Engineer: The target is HolC from Gammaproteobacteria: MTQSDFYLLKEQTIEDQWLFACRLVDQLVTKEGRQVLVQLDDRQQAAAFDDLLWTYRADSFVPHALLDAQDAPIDCQVSIGWLDDPGHQHDVLINLSQVLPNFFSRFQRLCEVVVQHDQVLEYTRNHFRFLKDRGYPLQHRDMPLQHLDKRAR

The starting minibinder is: MTKKEYVEKMKEVVEEVKENGITEETKEESDDLYFWFRFGRIGFEEDEELDEKFQAAFNEFESL

Predicted complex (target, then binder):
Amino acid sequence: MTQSDFYLLKEQTIEDQWLFACRLVDQLVTKEGRQVLVQLDDRQQAAAFDDLLWTYRADSFVPHALLDAQDAPIDCQVSIGWLDDPGHQHDVLINLSQVLPNFFSRFQRLCEVVVQHDQVLEYTRNHFRFLKDRGYPLQHRDMPLQHLDKRAR
Amino acid sequence: MTKKEYVEKMKEVVEEVKENGITEETKEESDDLYFWFRFGRIGFEEDEELDEKFQAAFNEFESL
């Protein structure tokens, strides 16, 4: 049964939400060897996140690809998508979409990133209620990945 | 709302359920109180006593 993790951040912007998600991808891949799908609202946001993941840190080299990339490996470890189709991914879902994707239950782990931004609070609240009502395991994480951003001061 | 007010509101929801039974409305209200208490801005305020009181009231709701 999918384990749901809600990361609680003090930060207030969608930019901070996406930066945390980049650090989470890097940790999941480099320290845990996990396969990751990052889900966005639409293709334009997915492409923007894809670019951010390449550029958010000068020494970041986590291989990743948009789900519809023609030249991507069939089983690419990190995918960035926006469709109601997870492709080959089934391990870790990082949801940055306002909609909880219908395929979330095919994943071992669902991650939601909660910043103190009114829109994000509203949609993560809706996802929280949906998951709780259906009995999915829920875990909140009060200590974000501090080891990934020592310069955030 | 203050943490004290959340505790009081959660206890009121528990008493409503004890008197009138669980409804979809009280279930949604309990889930909303929990979400805002834990994931909203007030969740960063340190008050171990009020955190424990809130959790106890929420656990009582969940046992009904």

Analyst: Every structure and binding outcome here is computed by a predictive model, and none is measured.

Engineer: The first candidate is Phe39Leu/Phe44Ala/Glu62His. Binder Phe39 rests against target Phe6, Leu8, Phe128 and His140, Phe44 meets target Leu8, Leu9, Lys10 and Gln116, and Glu62 forms a salt bridge with target Lys132. What happens?

Analyst: It is inferior to the starting design by the score. No reliable bound arrangement emerges, so the cost cannot be traced to one mutation.

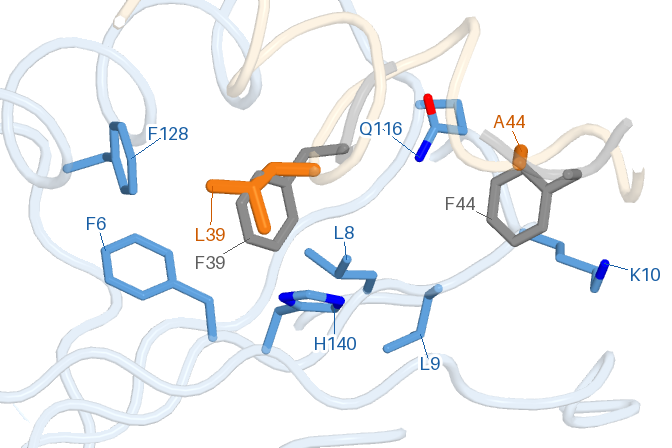
Phe39Leu/Phe44Ala, with old side chains gray, new ones orange, and target residues including Phe6, Leu8 and Lys10 blue. Each close-up shows one of several predicted models, with close polar atoms joined by dashes; only those that persist from model to model count as bonds in the text.

Engineer: What about Phe35Met/Phe58Tyr? Binder Phe35 sits against target Leu121, Thr124, Arg125 and Phe128, and Phe58 against target Lys132.

Analyst: Predicted affinity falls sharply, and the binder's placement is uncertain. Flexible methionine may cover that helical patch less well than a flat ring, though Tyr58 could also contribute.

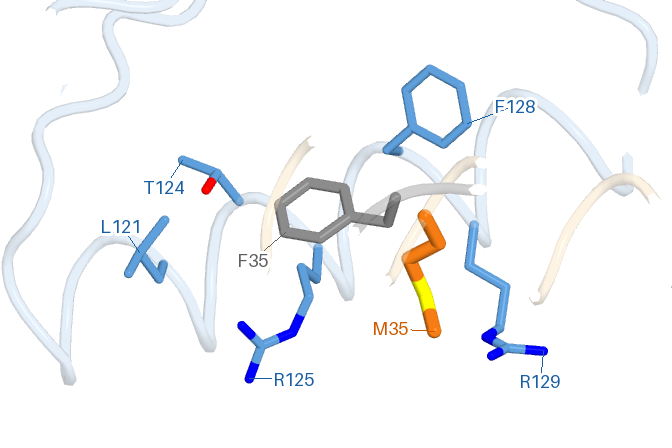
Phe35Met beside target Leu121, Thr124, Arg125 and Phe128.

Engineer: And Tyr34Leu/Phe44Lys/Lys53Glu? Binder Tyr34 touches target Phe128, Phe44 lies along target Leu8 to Lys10 and Gln116, and Lys53 has no stable partner.

Analyst: This is computed to be unfavorable. Binder Leu34 still reaches target Phe128, while Lys44 and Glu53 make no lasting contact. Leucine may be a poor substitute for the ring at 34, but that mutation is not isolated.

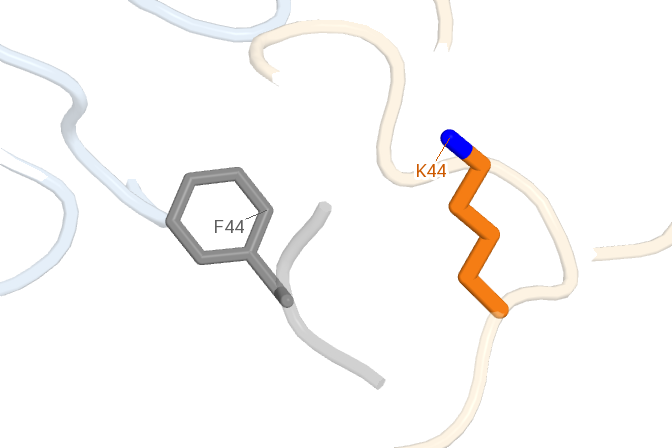
Phe44Lys, with the earlier binder laid onto the new pose.

Engineer: Take Lys27Leu/Phe35Asp/Phe39Arg. Binder Lys27 grazes target Asp133, and both phenylalanines contact target Phe128 and its surroundings.

Analyst: The calculation strongly disfavors it and finds no dependable pose. Burying two charges against a largely nonpolar surface is a plausible cost.

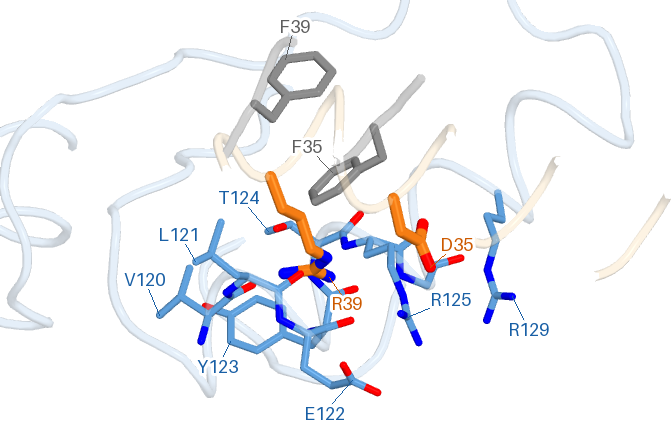
Phe35Asp/Phe39Arg laid onto the earlier pose, near target Leu121, Thr124 and Arg125.

Engineer: How does Asp32Trp/Trp36Glu/Arg38Trp fare? Binder Asp32 pairs with target Arg129, Trp36 leans on target Leu121 and Arg125, and Arg38 brushes target Leu8.

Analyst: It is predicted to bind far more weakly. The complex is unresolved, but replacing a salt-bridging acid with a bulky ring may be part of the reason.

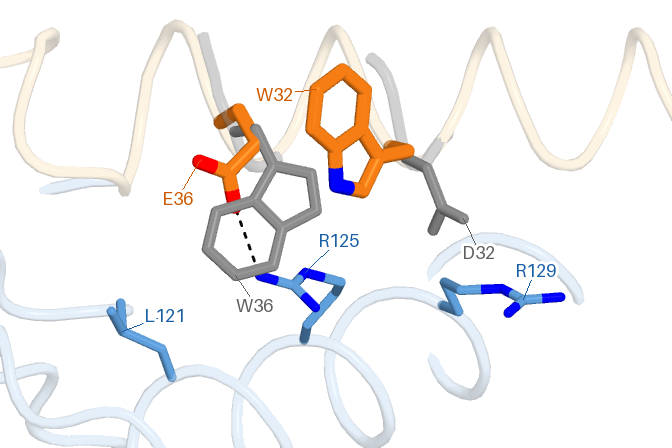
Asp32Trp/Trp36Glu beside target Leu121, Arg125 and Arg129.

Engineer: Tyr34Phe/Phe35Arg changes two binder neighbors that both touch target Phe128. What follows?

Analyst: Predicted affinity drops steeply, with no trustworthy placement. Arginine probably suits the nonpolar site of binder Phe35 poorly, and removing the tyrosine hydroxyl may add to the cost.

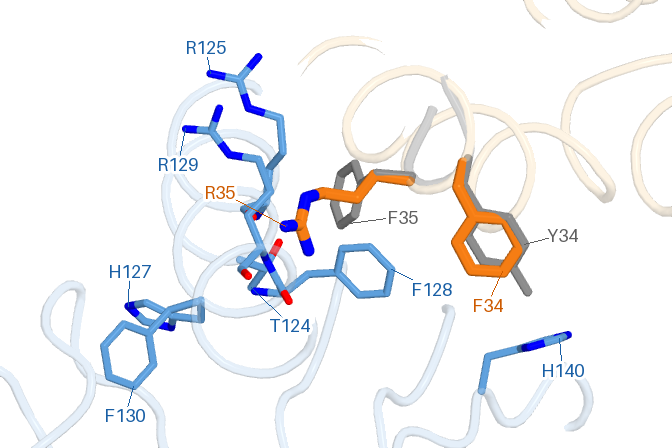
Tyr34Phe/Phe35Arg laid onto the earlier pose, near target Arg125, Phe128 and His140.

Engineer: Consider Phe35Trp/Trp36Ile/Arg38Val. The binder's two original rings share target Leu121 and Arg125, while Arg38 only skims target Leu8.

Analyst: It is inferior by the score, and its pose is uncertain. Keeping binder position 35 aromatic is not enough in this combination; tryptophan may be too large.

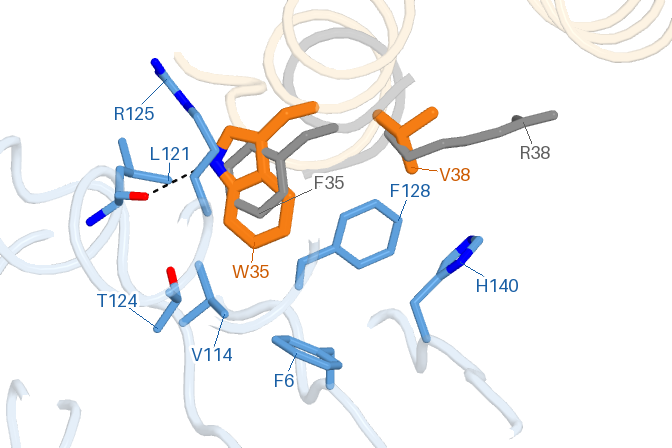
Phe35Trp/Arg38Val among target Phe6, Val114, Phe128 and His140.

Engineer: What of Phe35Ile/Arg41Ala/Phe58Tyr? Binder Phe35 covers the target helix around Thr124, the Arg41 backbone hydrogen-bonds to target Gln116, and Phe58 meets target Lys132.

Analyst: That is computed to be highly unfavorable, with no clear docking. Hydrophobicity alone may not suffice at binder position 35, although the accompanying mutations cloud that reading.

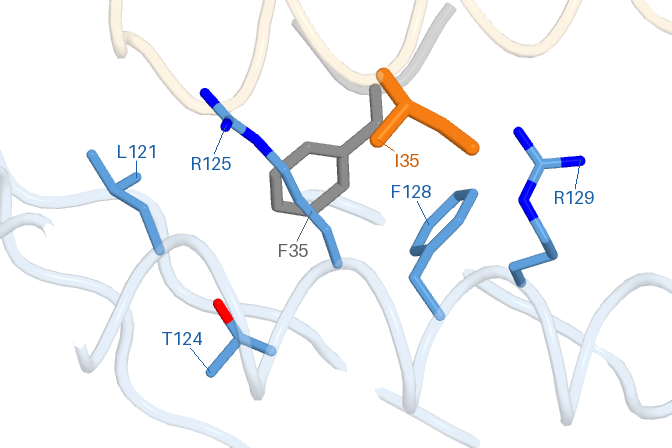
Phe35Ile beside target Leu121, Thr124 and Phe128.

Engineer: And Trp36Asn/Gly40Ile? Binder Trp36 lies against target Leu121 and Arg125, and Gly40 scarcely reaches target Gln116.

Analyst: Predicted affinity rises, and this becomes the parent for further mutations. Binder Asn36 hydrogen-bonds to target Arg125, Ile40 contacts target Leu121, and Tyr34 gains packing and a hydrogen bond with target His140. The two new residues seem to divide tryptophan's job, each matching its partner's chemistry.

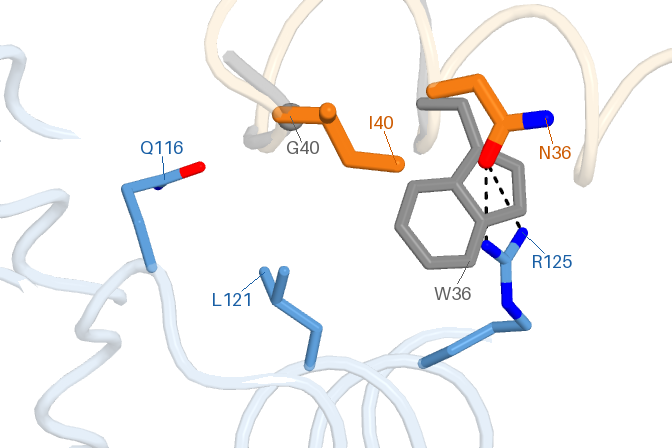
Trp36Asn/Gly40Ile beside target Gln116, Leu121 and Arg125.

Engineer: On that parent, what does Asp31Asn/Phe39Met do? Binder Asp31 bridges to target Lys132 but sits near the like-charged target Asp133. Binder Phe39 touches target Phe6, Leu8, Phe128 and His140.

Analyst: It is predicted to bind much more weakly. Binder Asn31 hydrogen-bonds to target Asp133, and Met39 trades target Phe128 for Val114. Salt bridges disappear from binder 31 to target Lys132 and from binder Asp32 to target Arg125, which may outweigh the relieved repulsion.

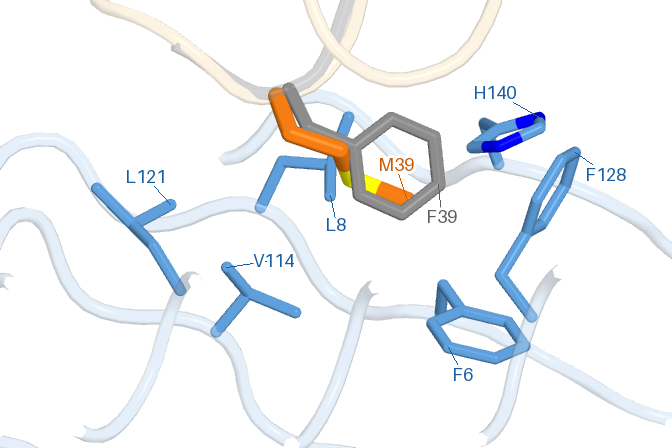
Phe39Met among target Phe6, Leu8, Val114 and Phe128.

Engineer: How about Ile22Val/Gly43Val/Phe58Tyr? Of these binder residues, only Phe58 has a steady partner, target Lys132.

Analyst: It is far inferior by the score. Without a reliable pose, the contacts offer no explanation.

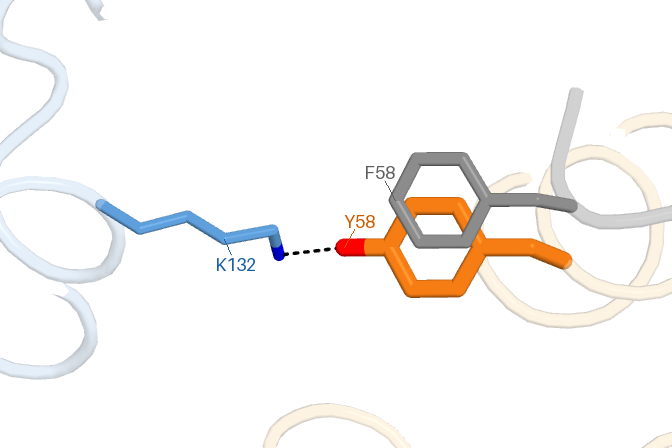
Phe58Tyr beside target Lys132.

Engineer: And Lys9Ala/Tyr34Phe/Gly43Ala? Binder Tyr34 touches target Phe128 and hydrogen-bonds to target His140; the other two have no persistent contacts.

Analyst: The calculation heavily disfavors it. Binder Phe34 keeps target Phe128 but loses His140. That suggests the hydroxyl helps in this parent, though either alanine could affect the binder's own shape.

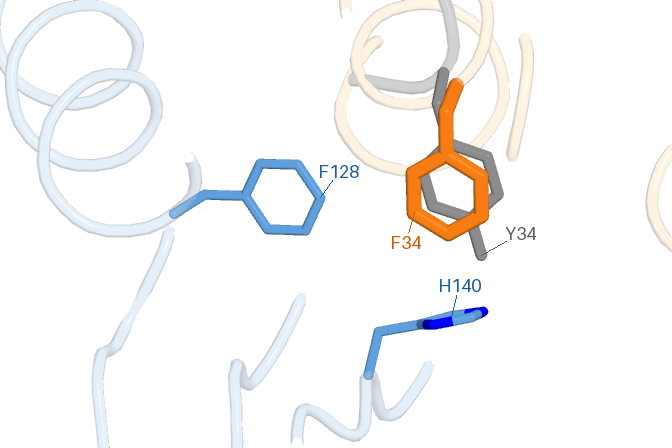
Tyr34Phe beside target Phe128 and His140.

Engineer: Take Asp32Tyr/Phe44Leu/Glu62Ala. Binder Asp32 pairs with target Arg125 and Arg129, Phe44 meets target Leu9, Lys10 and Gln116, and Glu62 pairs with target Lys132.

Analyst: Predicted affinity falls a long way. None of the new residues holds a contact, the binder shifts, and its Asp31 also leaves target Lys132. New contacts, including binder Arg38 with target His140, apparently cannot replace the lost charge pairs.

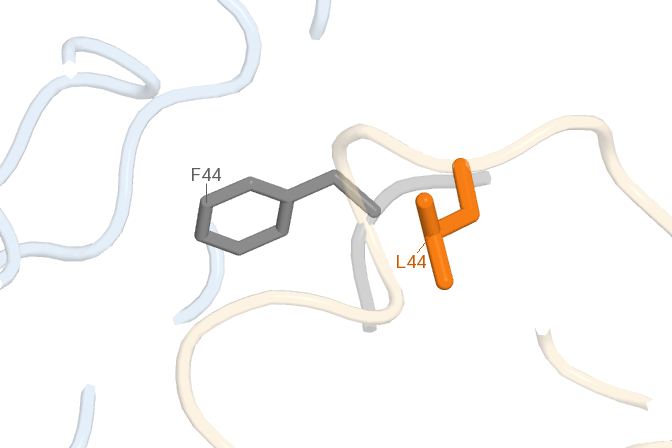
Phe44Leu, with the parent laid onto the new pose.

Engineer: What about Phe44Arg/Glu46Asp/Lys53Glu? Only binder Phe44 steadily engages the target, at Leu9, Lys10 and Gln116.

Analyst: This is computed to be favorable and becomes the parent. None of the three new residues makes a stable contact, but binder Lys27 gains a salt bridge to target Asp133, and Phe39 reaches target Thr124. The benefit may be indirect, and the ring at 44 appears dispensable.

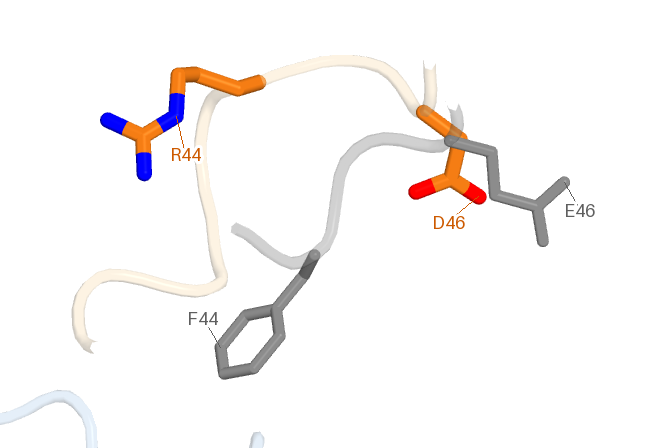
Phe44Arg/Glu46Asp, with the earlier binder laid onto the new pose.

Engineer: How does Gly43Val/Glu48Pro/Phe58Tyr compare? Binder Phe58 rests on target Lys132, while the others lack regular partners.

Analyst: It is far inferior to the parent by the score. Binder Tyr58 hydrogen-bonds to target Lys132, but Phe39 loses target Thr124, and Arg41 loses packing against target Leu8 and Asp142. Proline may disturb the binder's third helix, and Tyr58 is suspect because every candidate carrying it fares badly.

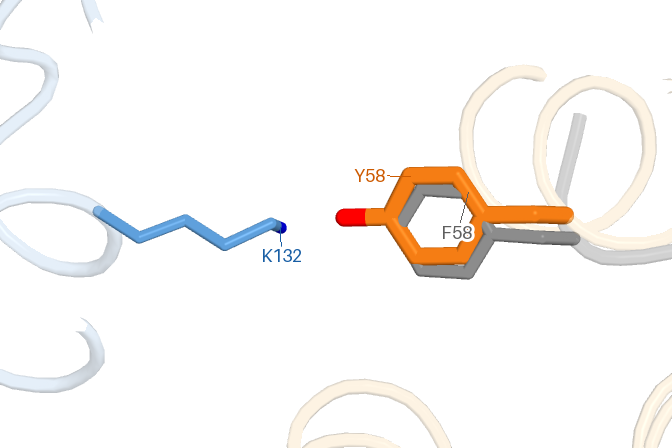
Phe58Tyr with target Lys132.

Engineer: And Asn36Leu/Phe39His/Ile40Lys? Binder Asn36 hydrogen-bonds to target Arg125, Phe39 occupies the patch around target Phe6 and Phe128, and Ile40 now just brushes target Gln116 and Leu121.

Analyst: Much weaker binding is predicted, with no settled pose. Leucine cannot make the side-chain hydrogen bond, and lysine may be unwelcome beside target Leu121.

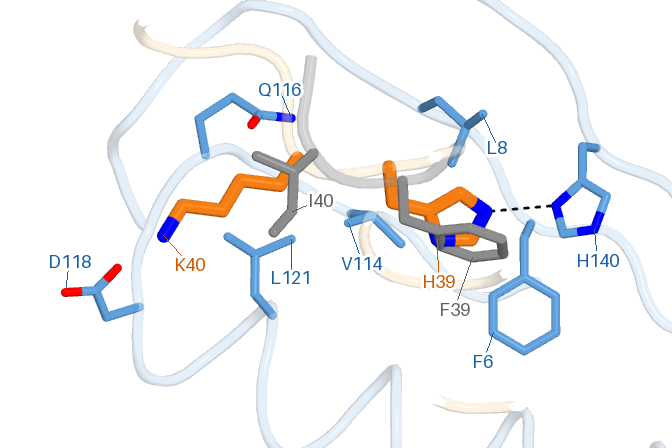
Phe39His/Ile40Lys among target Phe6, Leu8, Gln116 and Leu121.

Engineer: Consider Tyr34Leu/Asn36Phe/Arg41Lys. Binder Tyr34 hydrogen-bonds to target His140, Asn36 to target Arg125, and Arg41 to the backbone of target Leu8 and Met143.

Analyst: It is strongly disfavored by the calculation, and the placement is unclear. Lost hydrogen bonds may contribute, since two replacements are nonpolar and lysine keeps arginine's charge without its reach.

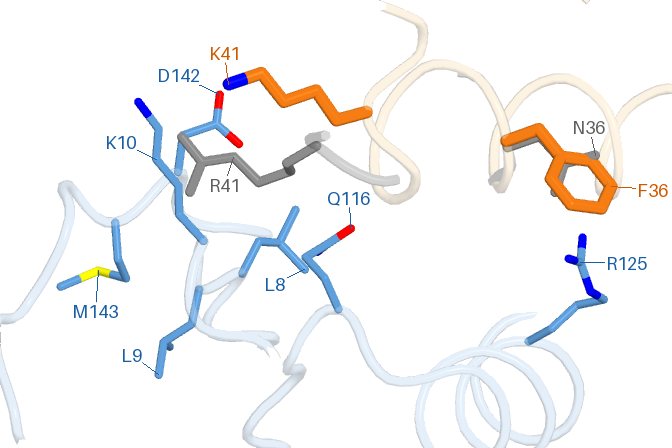
Asn36Phe/Arg41Lys laid onto the parent's pose, near target Leu8, Arg125, Asp142 and Met143.

Engineer: What happens with Asp32Lys/Tyr34Ile/Phe35Val? Binder Asp32 pairs with target Arg125 and Arg129, and both rings contact target Phe128.

Analyst: Predicted affinity plunges, and no convincing complex forms. Lysine probably repels the arginines, while the branched replacements offer less surface and tend to suit a helix poorly.

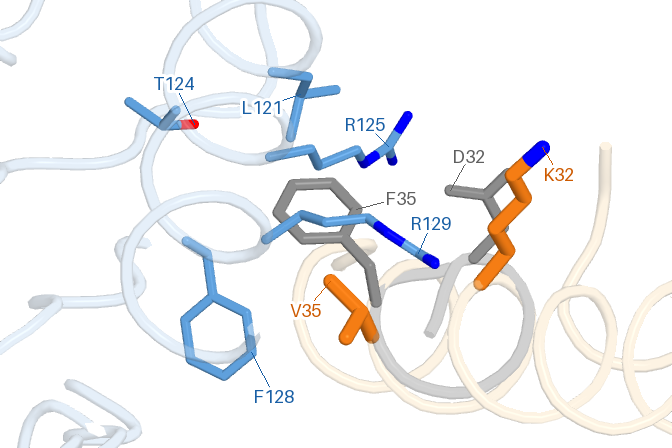
Asp32Lys/Phe35Val beside target Arg125, Phe128 and Arg129.

Engineer: And Glu28Lys/Phe39Ala/Gly43Val? Binder Glu28 and Gly43 have no stable partners. Binder Phe39 touches target Phe6, Leu8, Thr124, Phe128 and His140, and its backbone bonds to target Gln116.

Analyst: It is predicted to bind far more tightly and is carried forward. Binder Ala39 keeps the backbone bond, Val43 contacts target Lys10 and Gln116, and Lys28 lies against target Arg129 despite their like charges. Binder Phe35 leaves target Leu121 and gains Phe6 and Val114, perhaps using room that alanine frees.

The hydrogen bonds from binder Tyr34 to target His140 and from Arg41 to target Leu8 vanish, so neither seems essential. Val43 also appears in two disfavored candidates, so the credit belongs to the combination.

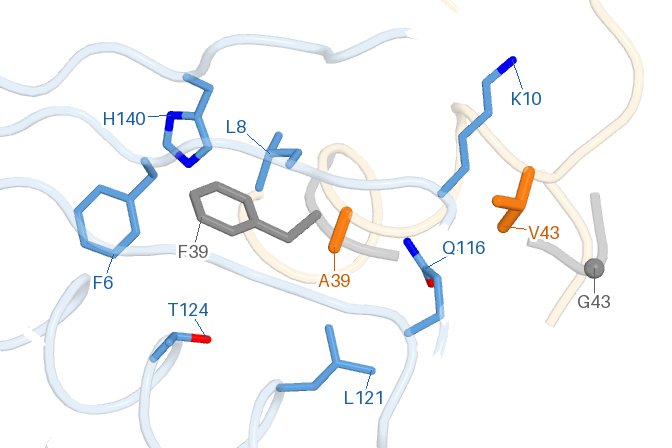
Phe39Ala/Gly43Val among target Phe6, Leu8, Lys10 and Gln116.

Engineer: Which design is best overall?

Analyst: That one, which is far superior to the start by the score. It carries Glu28Lys/Trp36Asn/Phe39Ala/Gly40Ile/Gly43Val/Phe44Arg/Glu46Asp/Lys53Glu, and its interface is confidently predicted.

Its sequence is: MTKKEYVEKMKEVVEEVKENGITEETKKESDDLYFNFRAIRIVREDDEELDEEFQAAFNEFESL

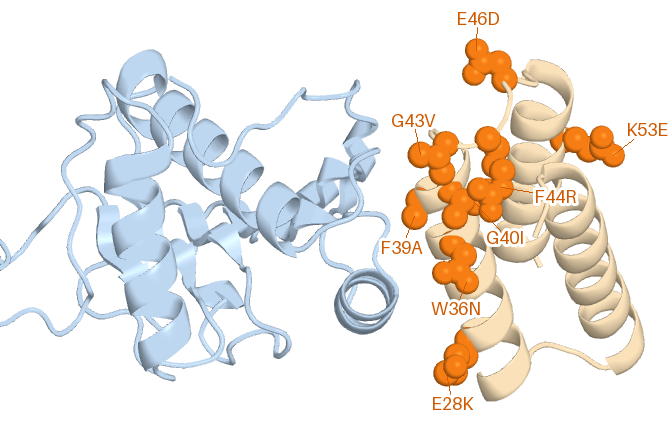
The final complex, with the target pale blue, the binder pale orange, and side chains that differ from the start as orange spheres.

Engineer: What does this target want from a binder?

Analyst: The predictions favor an interface carried by the binder's second helix, with aromatic residues at its center. Binder Phe35 covers target Phe6, Val114, Thr124, Arg125 and Phe128, and Tyr34 also meets target Phe128.

Around those rings, they favor complementary polar groups. Binder Asp31 and Glu62 pair with target Lys132, Asp32 with target Arg129, and Asn36 hydrogen-bonds to target Arg125. Binder Lys27 meets target Asp133, while Arg38 and Arg41 meet target Asp142.

The best combination has a small residue at binder position 39, bonded through its backbone to target Gln116, and nonpolar Ile42 and Val43 against the target loop around Lys10. The binder's starting rings at 36, 39 and 44 are all replaceable in suitable company.

The predictions disfavor every candidate that replaces binder Tyr34 or Phe35, removes an acid at 31, 32 or 62, or introduces Tyr58. Those are the changes to avoid, bearing in mind that each comes with other mutations.